# Substitutions in an antibody Fv against a Clostridium DUF6465 family protein

Target, a DUF6465 family protein from Clostridium (possibly one domain): MKSKICIQHDGKEVTSNQLLNMFREFWKQTGKKVKDVKNVNLYFVPSQNKCYWIASTFKGEEKGEFEV

Starting heavy (HC) and light (LC) chains, each numbered sequentially: VH: QVQLVESGGGLVKPGGSLRLSCAASGFTFSDYKMTWIRQAPGQGLEWVSYINKDGDTTYYADSVKGRFTISRDNAKNSLFLQMNSLRVEDTAVYYCARVNDDNAMDVWGQGTTVTVSS VL: DIQMTQSPSSLSASVGDRVTITCRASQSVKIFLNWYQQKPGKAPKLLIYAASRLQSGVPSRFSGSGSGTDFTLTISSLQPEDFATYYCQQNYDTSSLTFGQGTRLEIK

Modelled complex:
Amino acid sequence: MKSKICIQHDGKEVTSNQLLNMFREFWKQTGKKVKDVKNVNLYFVPSQNKCYWIASTFKGEEKGEFEV
Amino acid sequence: QVQLVESGGGLVKPGGSLRLSCAASGFTFSDYKMTWIRQAPGQGLEWVSYINKDGDTTYYADSVKGRFTISRDNAKNSLFLQMNSLRVEDTAVYYCARVNDDNAMDVWGQGTTVTVSS
Amino acid sequence: DIQMTQSPSSLSASVGDRVTITCRASQSVKIFLNWYQQKPGKAPKLLIYAASRLQSGVPSRFSGSGSGTDFTLTISSLQPEDFATYYCQQNYDTSSLTFGQGTRLEIK
């Protein structure tokens, strides 16, 4: 099954794939390679226009956020 | 059935040592980070120690640094806490808990009681 | 270390009441805050993770909110089985997974 999740809040719209792509770009901008990420959990908070994340890599675990 | 079972608690004099064990079953033990938490009689929860999935990163509460050592044997589905130089204030029920990828302690053991008394 | 302070330390309430428990962190933990329930003689049980996410199997009358330093656990309609001690716990700083001191909820 192929699927698309679209989240709408206060006239703003974002998809799960857009959030993942935003994480990938944020990660690359820190000088790190996306291939090093074993797992990422994204926690989108629409009222804050923020996505928090936990990323697991072979070097350990990192946490952060980006603006949506 | 996902389960954690602690053992190794008992009565020990100040300055003594104990080794706690936590046996895991019903899940892939090596996929989870692990913790020890303790609770003194009538008191709240106090985090004691943490170990990552591979066992190469450990953290300790300041109150136990240098005296306690957390370890794991993923082949035996077992977590351990070596407690040296025990003090009366180490008296507590000791719980092991697994930590999932959301960094939540989603499964706890039943606890094992450590009493440090002269 | 990030210190977690719960309020109130204890409270009495009746079945059906709406109950609110707060947790304050000494510095921002963003959304990385969990809530646990503990009944006498039992191990704690995870209720809420990531400030507001309900753990599987937990009744929907439990909810969590907040971010940064101020967090709230709410029980919308208190049931007899909800009388317990509740703990918040931050996991923002993985090197020091500190708990709040607990809030004891008693039947009136």

All structures and binding outcomes here are predicted, not measured.

## HC D101N, HC D102S, LC N91Q

Q: HC D101 makes a backbone hydrogen bond to target N41, HC D102 hydrogen-bonds to target N41 and Y43, and LC N91 grazes target K63. If only improvements are worth keeping, does this variant qualify?

A: No, predicted binding goes down, and the starting sequence remains the working design. No reliable pose emerges. Serine may be too short to replace the bonds of HC D102.

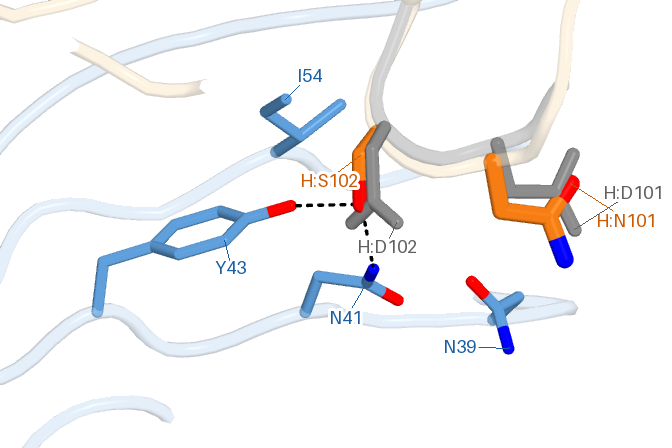
HC D102S and D101N near target N41 and Y43, with old side chains gray, new ones orange and target residues blue. The close-ups each come from a single predicted structure, whose polar contacts are dashed; only those that persist from model to model count as bonds in the text.

## LC F32Q, LC N91S

Q: LC F32 rests against target I54 and K63, which LC N91 just brushes. Is this pair an upgrade?

A: No, it is a large predicted downgrade, with no dependable pose. Polar glutamine probably replaces the ring's hydrophobic contact poorly.

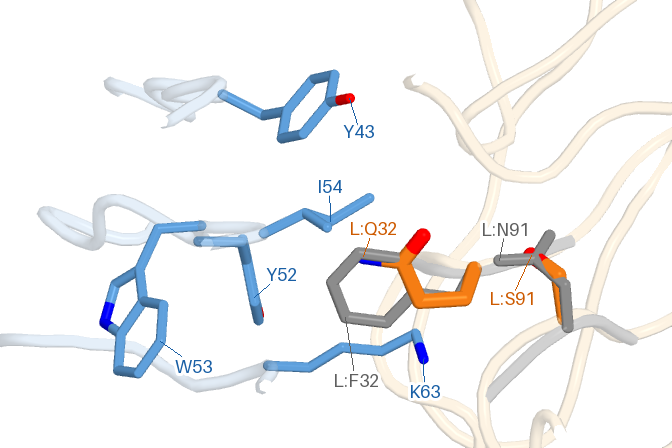
LC F32Q and N91S overlaid on the earlier pose, near target I54 and K63.

## LC I31T, LC F32R

Q: LC I31 lies against target Y43 and Y52, and LC F32 against target I54 and K63. Do these substitutions disrupt association?

A: Yes, predicted association is severely disrupted, and the pose is uncertain. Both add polarity to a largely hydrophobic patch, and arginine may repel target K63.

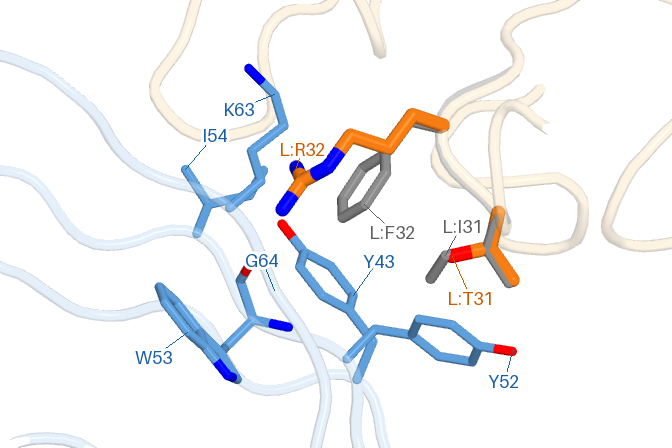
LC F32R and I31T overlaid on the earlier pose, near target Y43, Y52, I54 and K63.

## HC K33S, HC N103G, LC K30Y

Q: Target E61 takes a salt bridge from HC K33 and a hydrogen bond from HC N103. LC K30 touches target Y52 and salt-bridges target E65. How would this variant's affinity compare?

A: Predicted affinity is lower. LC Y30 contacts target Y52, G64 and E65, and LC Y92 settles against target K63. However, HC S33 and G103 make no lasting contact, so releasing target E61 likely outweighs the added packing.

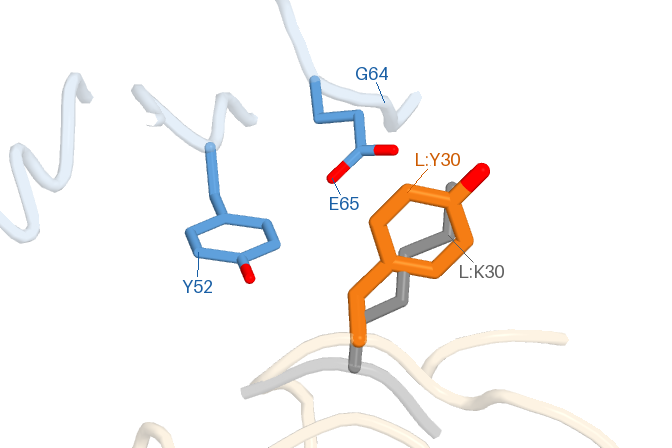
LC K30Y beside target Y52, G64 and E65.

## LC I31V, LC F32I, LC Y92L

Q: LC I31 and F32 cover target Y43, Y52, I54 and K63, while LC Y92 skims that lysine. True or false: these substitutions cost binding.

A: True, much of the predicted binding is lost, with no convincing pose. The replacements are all hydrophobic but smaller, suggesting that shape matters too.

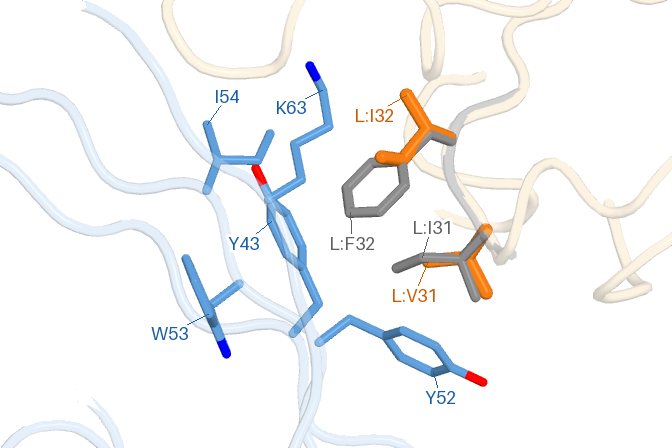
LC F32I and I31V overlaid on the earlier pose, near target Y43, Y52 and I54.

## HC D102G, LC K30R

Q: HC D102 bonds to target N41 and Y43, and LC K30 meets target Y52 and E65. Does this pair earn a place?

A: No, predicted binding falls sharply and no clear pose forms. Arginine preserves the charge, so suspicion falls on glycine, which has no side chain for hydrogen bonding.

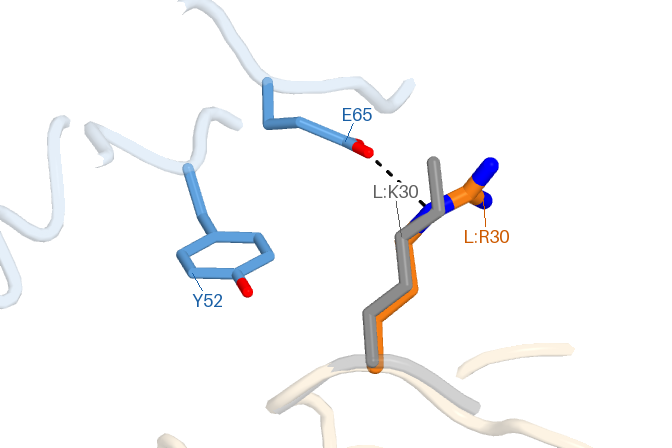
LC K30R beside target Y52 and E65.

## HC D102G, LC Y92R, LC T94R

Q: HC D102 bonds to target N41 and Y43. Target K63 has a glancing contact with LC Y92 and a hydrogen bond with LC T94. Is this variant an upgrade?

A: No, it is a steep predicted downgrade, without a trustworthy pose. Beyond the missing aspartate, the arginines may bring unwelcome positive charge near target K63.

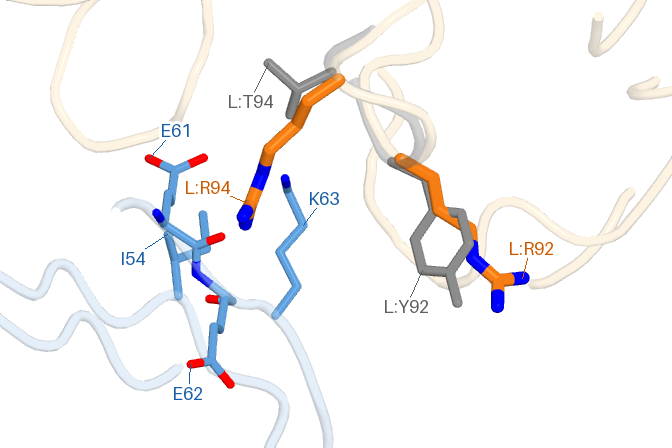
LC T94R and Y92R overlaid on the earlier pose, near target E61 and K63.

## HC K53D, LC K30Q

Q: HC K53 has no stable target contact, while LC K30 touches target Y52 and pairs with target E65. Do these substitutions disrupt association?

A: No, predicted association is about the same, and the working design stands. HC D53 stays clear of the target, and LC Q30 lies against target Y52 and G64. The salt bridge to target E65 appears dispensable.

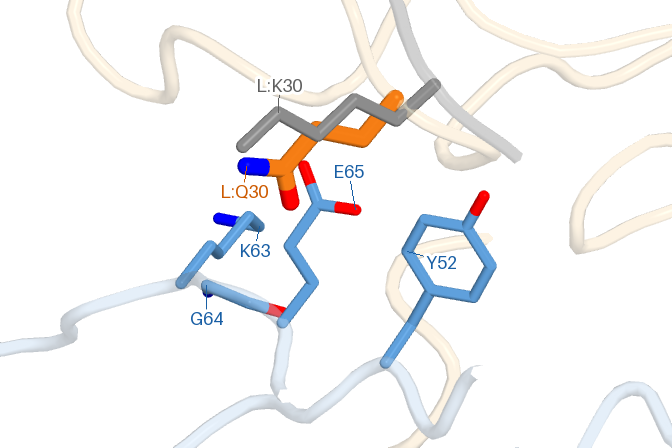
LC K30Q beside target Y52, G64 and E65.

## LC F32M, LC Y92F

Q: LC F32 sits against target I54 and K63, and LC Y92 only grazes the latter. Imagine replacing both: how would affinity compare?

A: Predicted affinity is lower, and the pose changes. LC M32 now meets target V14 and Q18, and LC F92 meets target K12. The original ring at LC 32 may help specify the binding site.

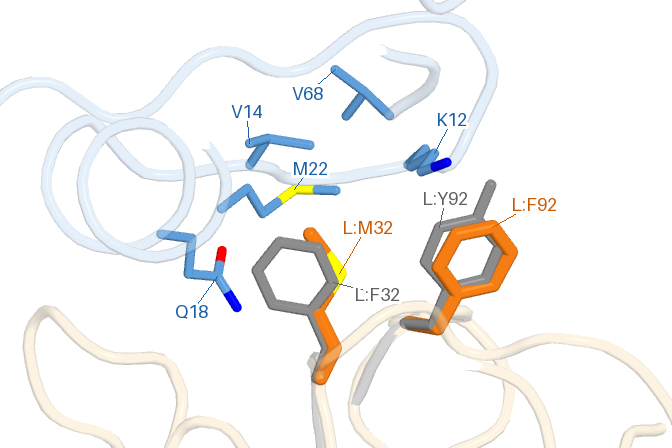
LC F32M and Y92F near target K12, V14 and Q18, with the old binder overlaid on the new pose.

## LC A50K, LC Y92F, LC T94R

Q: LC A50 nestles against target Y43. LC Y92 brushes target K63, and LC T94 hydrogen-bonds to it. True or false: this variant costs binding.

A: True, the predicted loss is large and the pose unresolved. Lysine may crowd target Y43, and arginine may repel target K63.

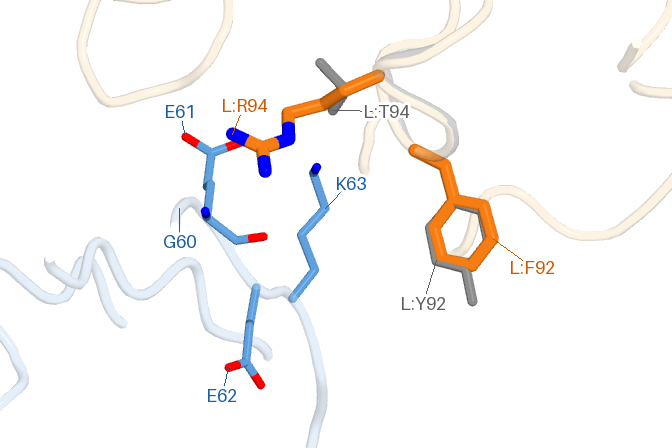
LC T94R and Y92F overlaid on the earlier pose, near target E61 and K63.

## HC N103K, LC K30F, LC F32D

Q: HC N103 bonds to target E61, LC K30 contacts target Y52 and E65, and LC F32 contacts target I54 and K63. Does this variant make the cut?

A: No, predicted binding drops steeply, with no reliable pose. Placing aspartate against hydrophobic target I54 is one plausible cause among several.

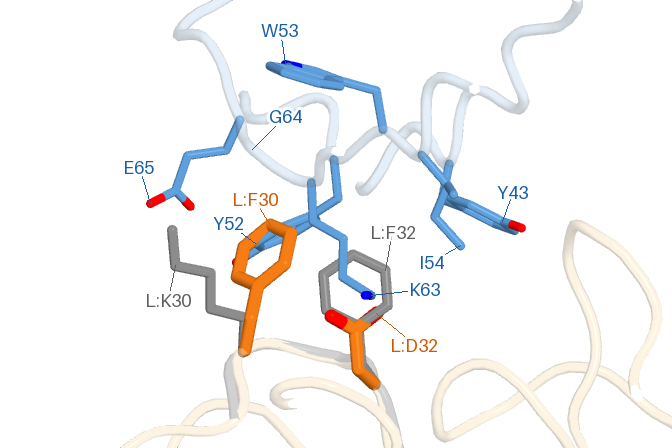
LC F32D and K30F overlaid on the earlier pose, near target Y52, I54, K63 and E65.

## HC D102G, LC R53K

Q: HC D102 bonds to target N41 and Y43, and LC R53 lightly touches that tyrosine. Is this pair an upgrade?

A: No, it is a major predicted downgrade, and the pose is doubtful. The LC substitution is conservative and peripheral, which again points to the lost aspartate.

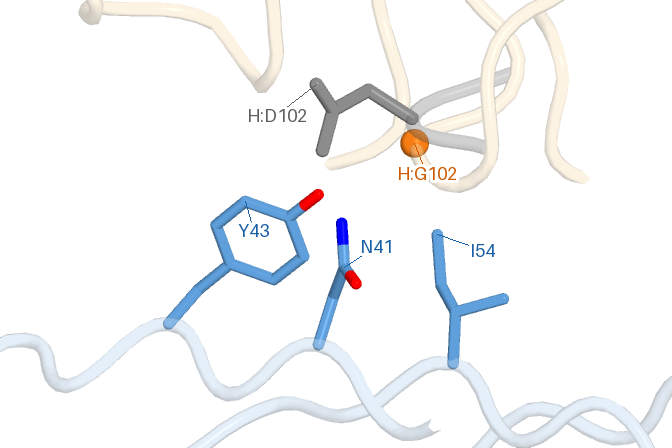
HC D102G beside target N41, Y43 and I54.

## HC D101S, LC K30Q, LC N91D

Q: HC D101 has a backbone hydrogen bond to target N41, LC K30 meets target Y52 and E65, and LC N91 grazes target K63. Do these substitutions disrupt association?

A: No, predicted association is promoted, and this becomes the working design. HC S101 keeps the backbone bond, and LC Q30 contacts target Y52, G64 and E65. LC D91 forms a salt bridge and a backbone hydrogen bond with target K63. HC N103 also bonds to that lysine, while HC D102 loses its bond to target N41. The new charge pair plausibly helps, though no variant isolates it.

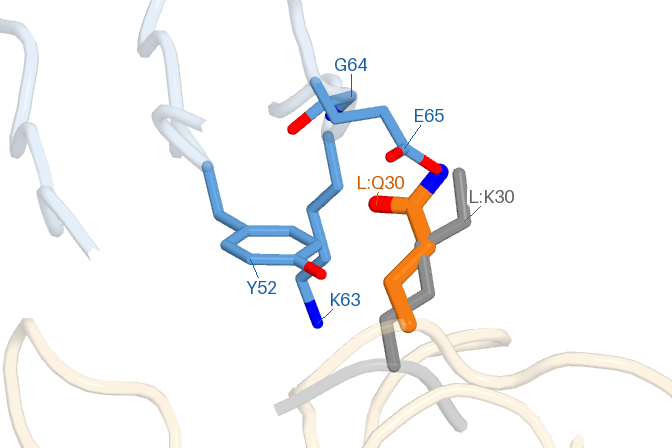
LC K30Q beside target Y52, K63, G64 and E65.

## HC N52V, HC N103G, LC L97R

Q: HC N103 now hydrogen-bonds to target E61 and K63, while HC N52 and LC L97 make no persistent contact. How would this variant's affinity compare with the working design's?

A: Predicted affinity is lower. Neither HC V52 nor G103 engages the target. LC R97 salt-bridges target E61 but sits near the like charge of target K63. HC K33 gains packing against target E61, and HC D102 regains target N41. Repulsion and the lost asparagine bonds probably outweigh these gains.

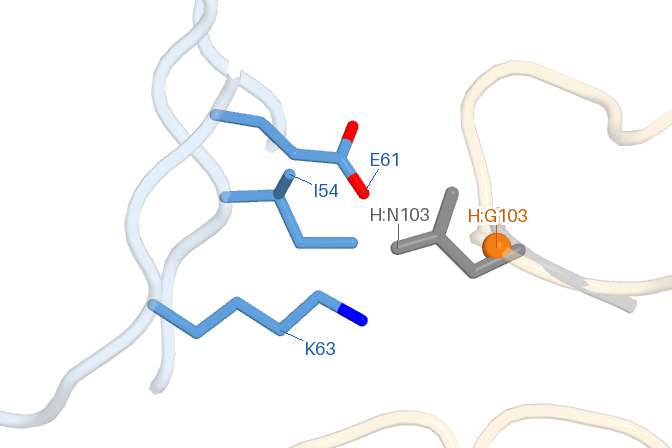
HC N103G beside target I54, E61 and K63.

## HC K53D, LC R53V

Q: HC K53 has no stable target contact, and LC R53 only skims target Y43. True or false: this pair costs binding.

A: False, it gains predicted binding and becomes the working design. Neither new residue holds a contact with the target, so the contacts do not explain the gain.

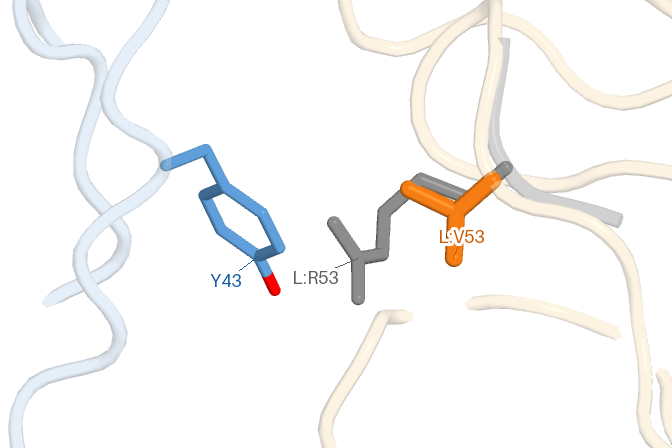
LC R53V near target Y43.

## The resulting design

The best design carries HC K53D and D101S with LC K30Q, R53V and N91D. Its predicted binding is far better than the starting design's, and its interface is modelled with confidence.

Final sequence: VH: QVQLVESGGGLVKPGGSLRLSCAASGFTFSDYKMTWIRQAPGQGLEWVSYINDDGDTTYYADSVKGRFTISRDNAKNSLFLQMNSLRVEDTAVYYCARVNSDNAMDVWGQGTTVTVSS VL: DIQMTQSPSSLSASVGDRVTITCRASQSVQIFLNWYQQKPGKAPKLLIYAASVLQSGVPSRFSGSGSGTDFTLTISSLQPEDFATYYCQQDYDTSSLTFGQGTRLEIK

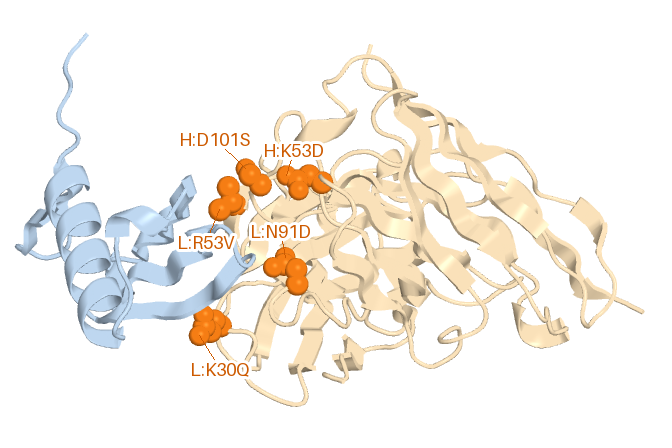
The final complex, with the target pale blue, the binder pale orange and side chains that differ from the start as orange spheres.

## What this target wants

The predictions favor hydrophobic cover for the target's strand residues Y43, Y52 and I54: isoleucine at LC 31, phenylalanine at LC 32 and a small alanine at LC 50.

Around that patch, they favor matched polar partners. HC D102 bonds to target N41 and Y43, HC K33 pairs with target E61, LC D91 pairs with target K63, and HC N103 links those two charged target residues. Framework LC S67 adds a hydrogen bond to target Q48. Charge seems optional at LC 30, where glutamine serves, and at HC 101, where serine keeps the backbone bond.

The predictions argue against replacing LC F32, shortening HC D102 or N103, or adding positive charge near target K63. Because substitutions always come in groups, these single-position preferences remain inferences.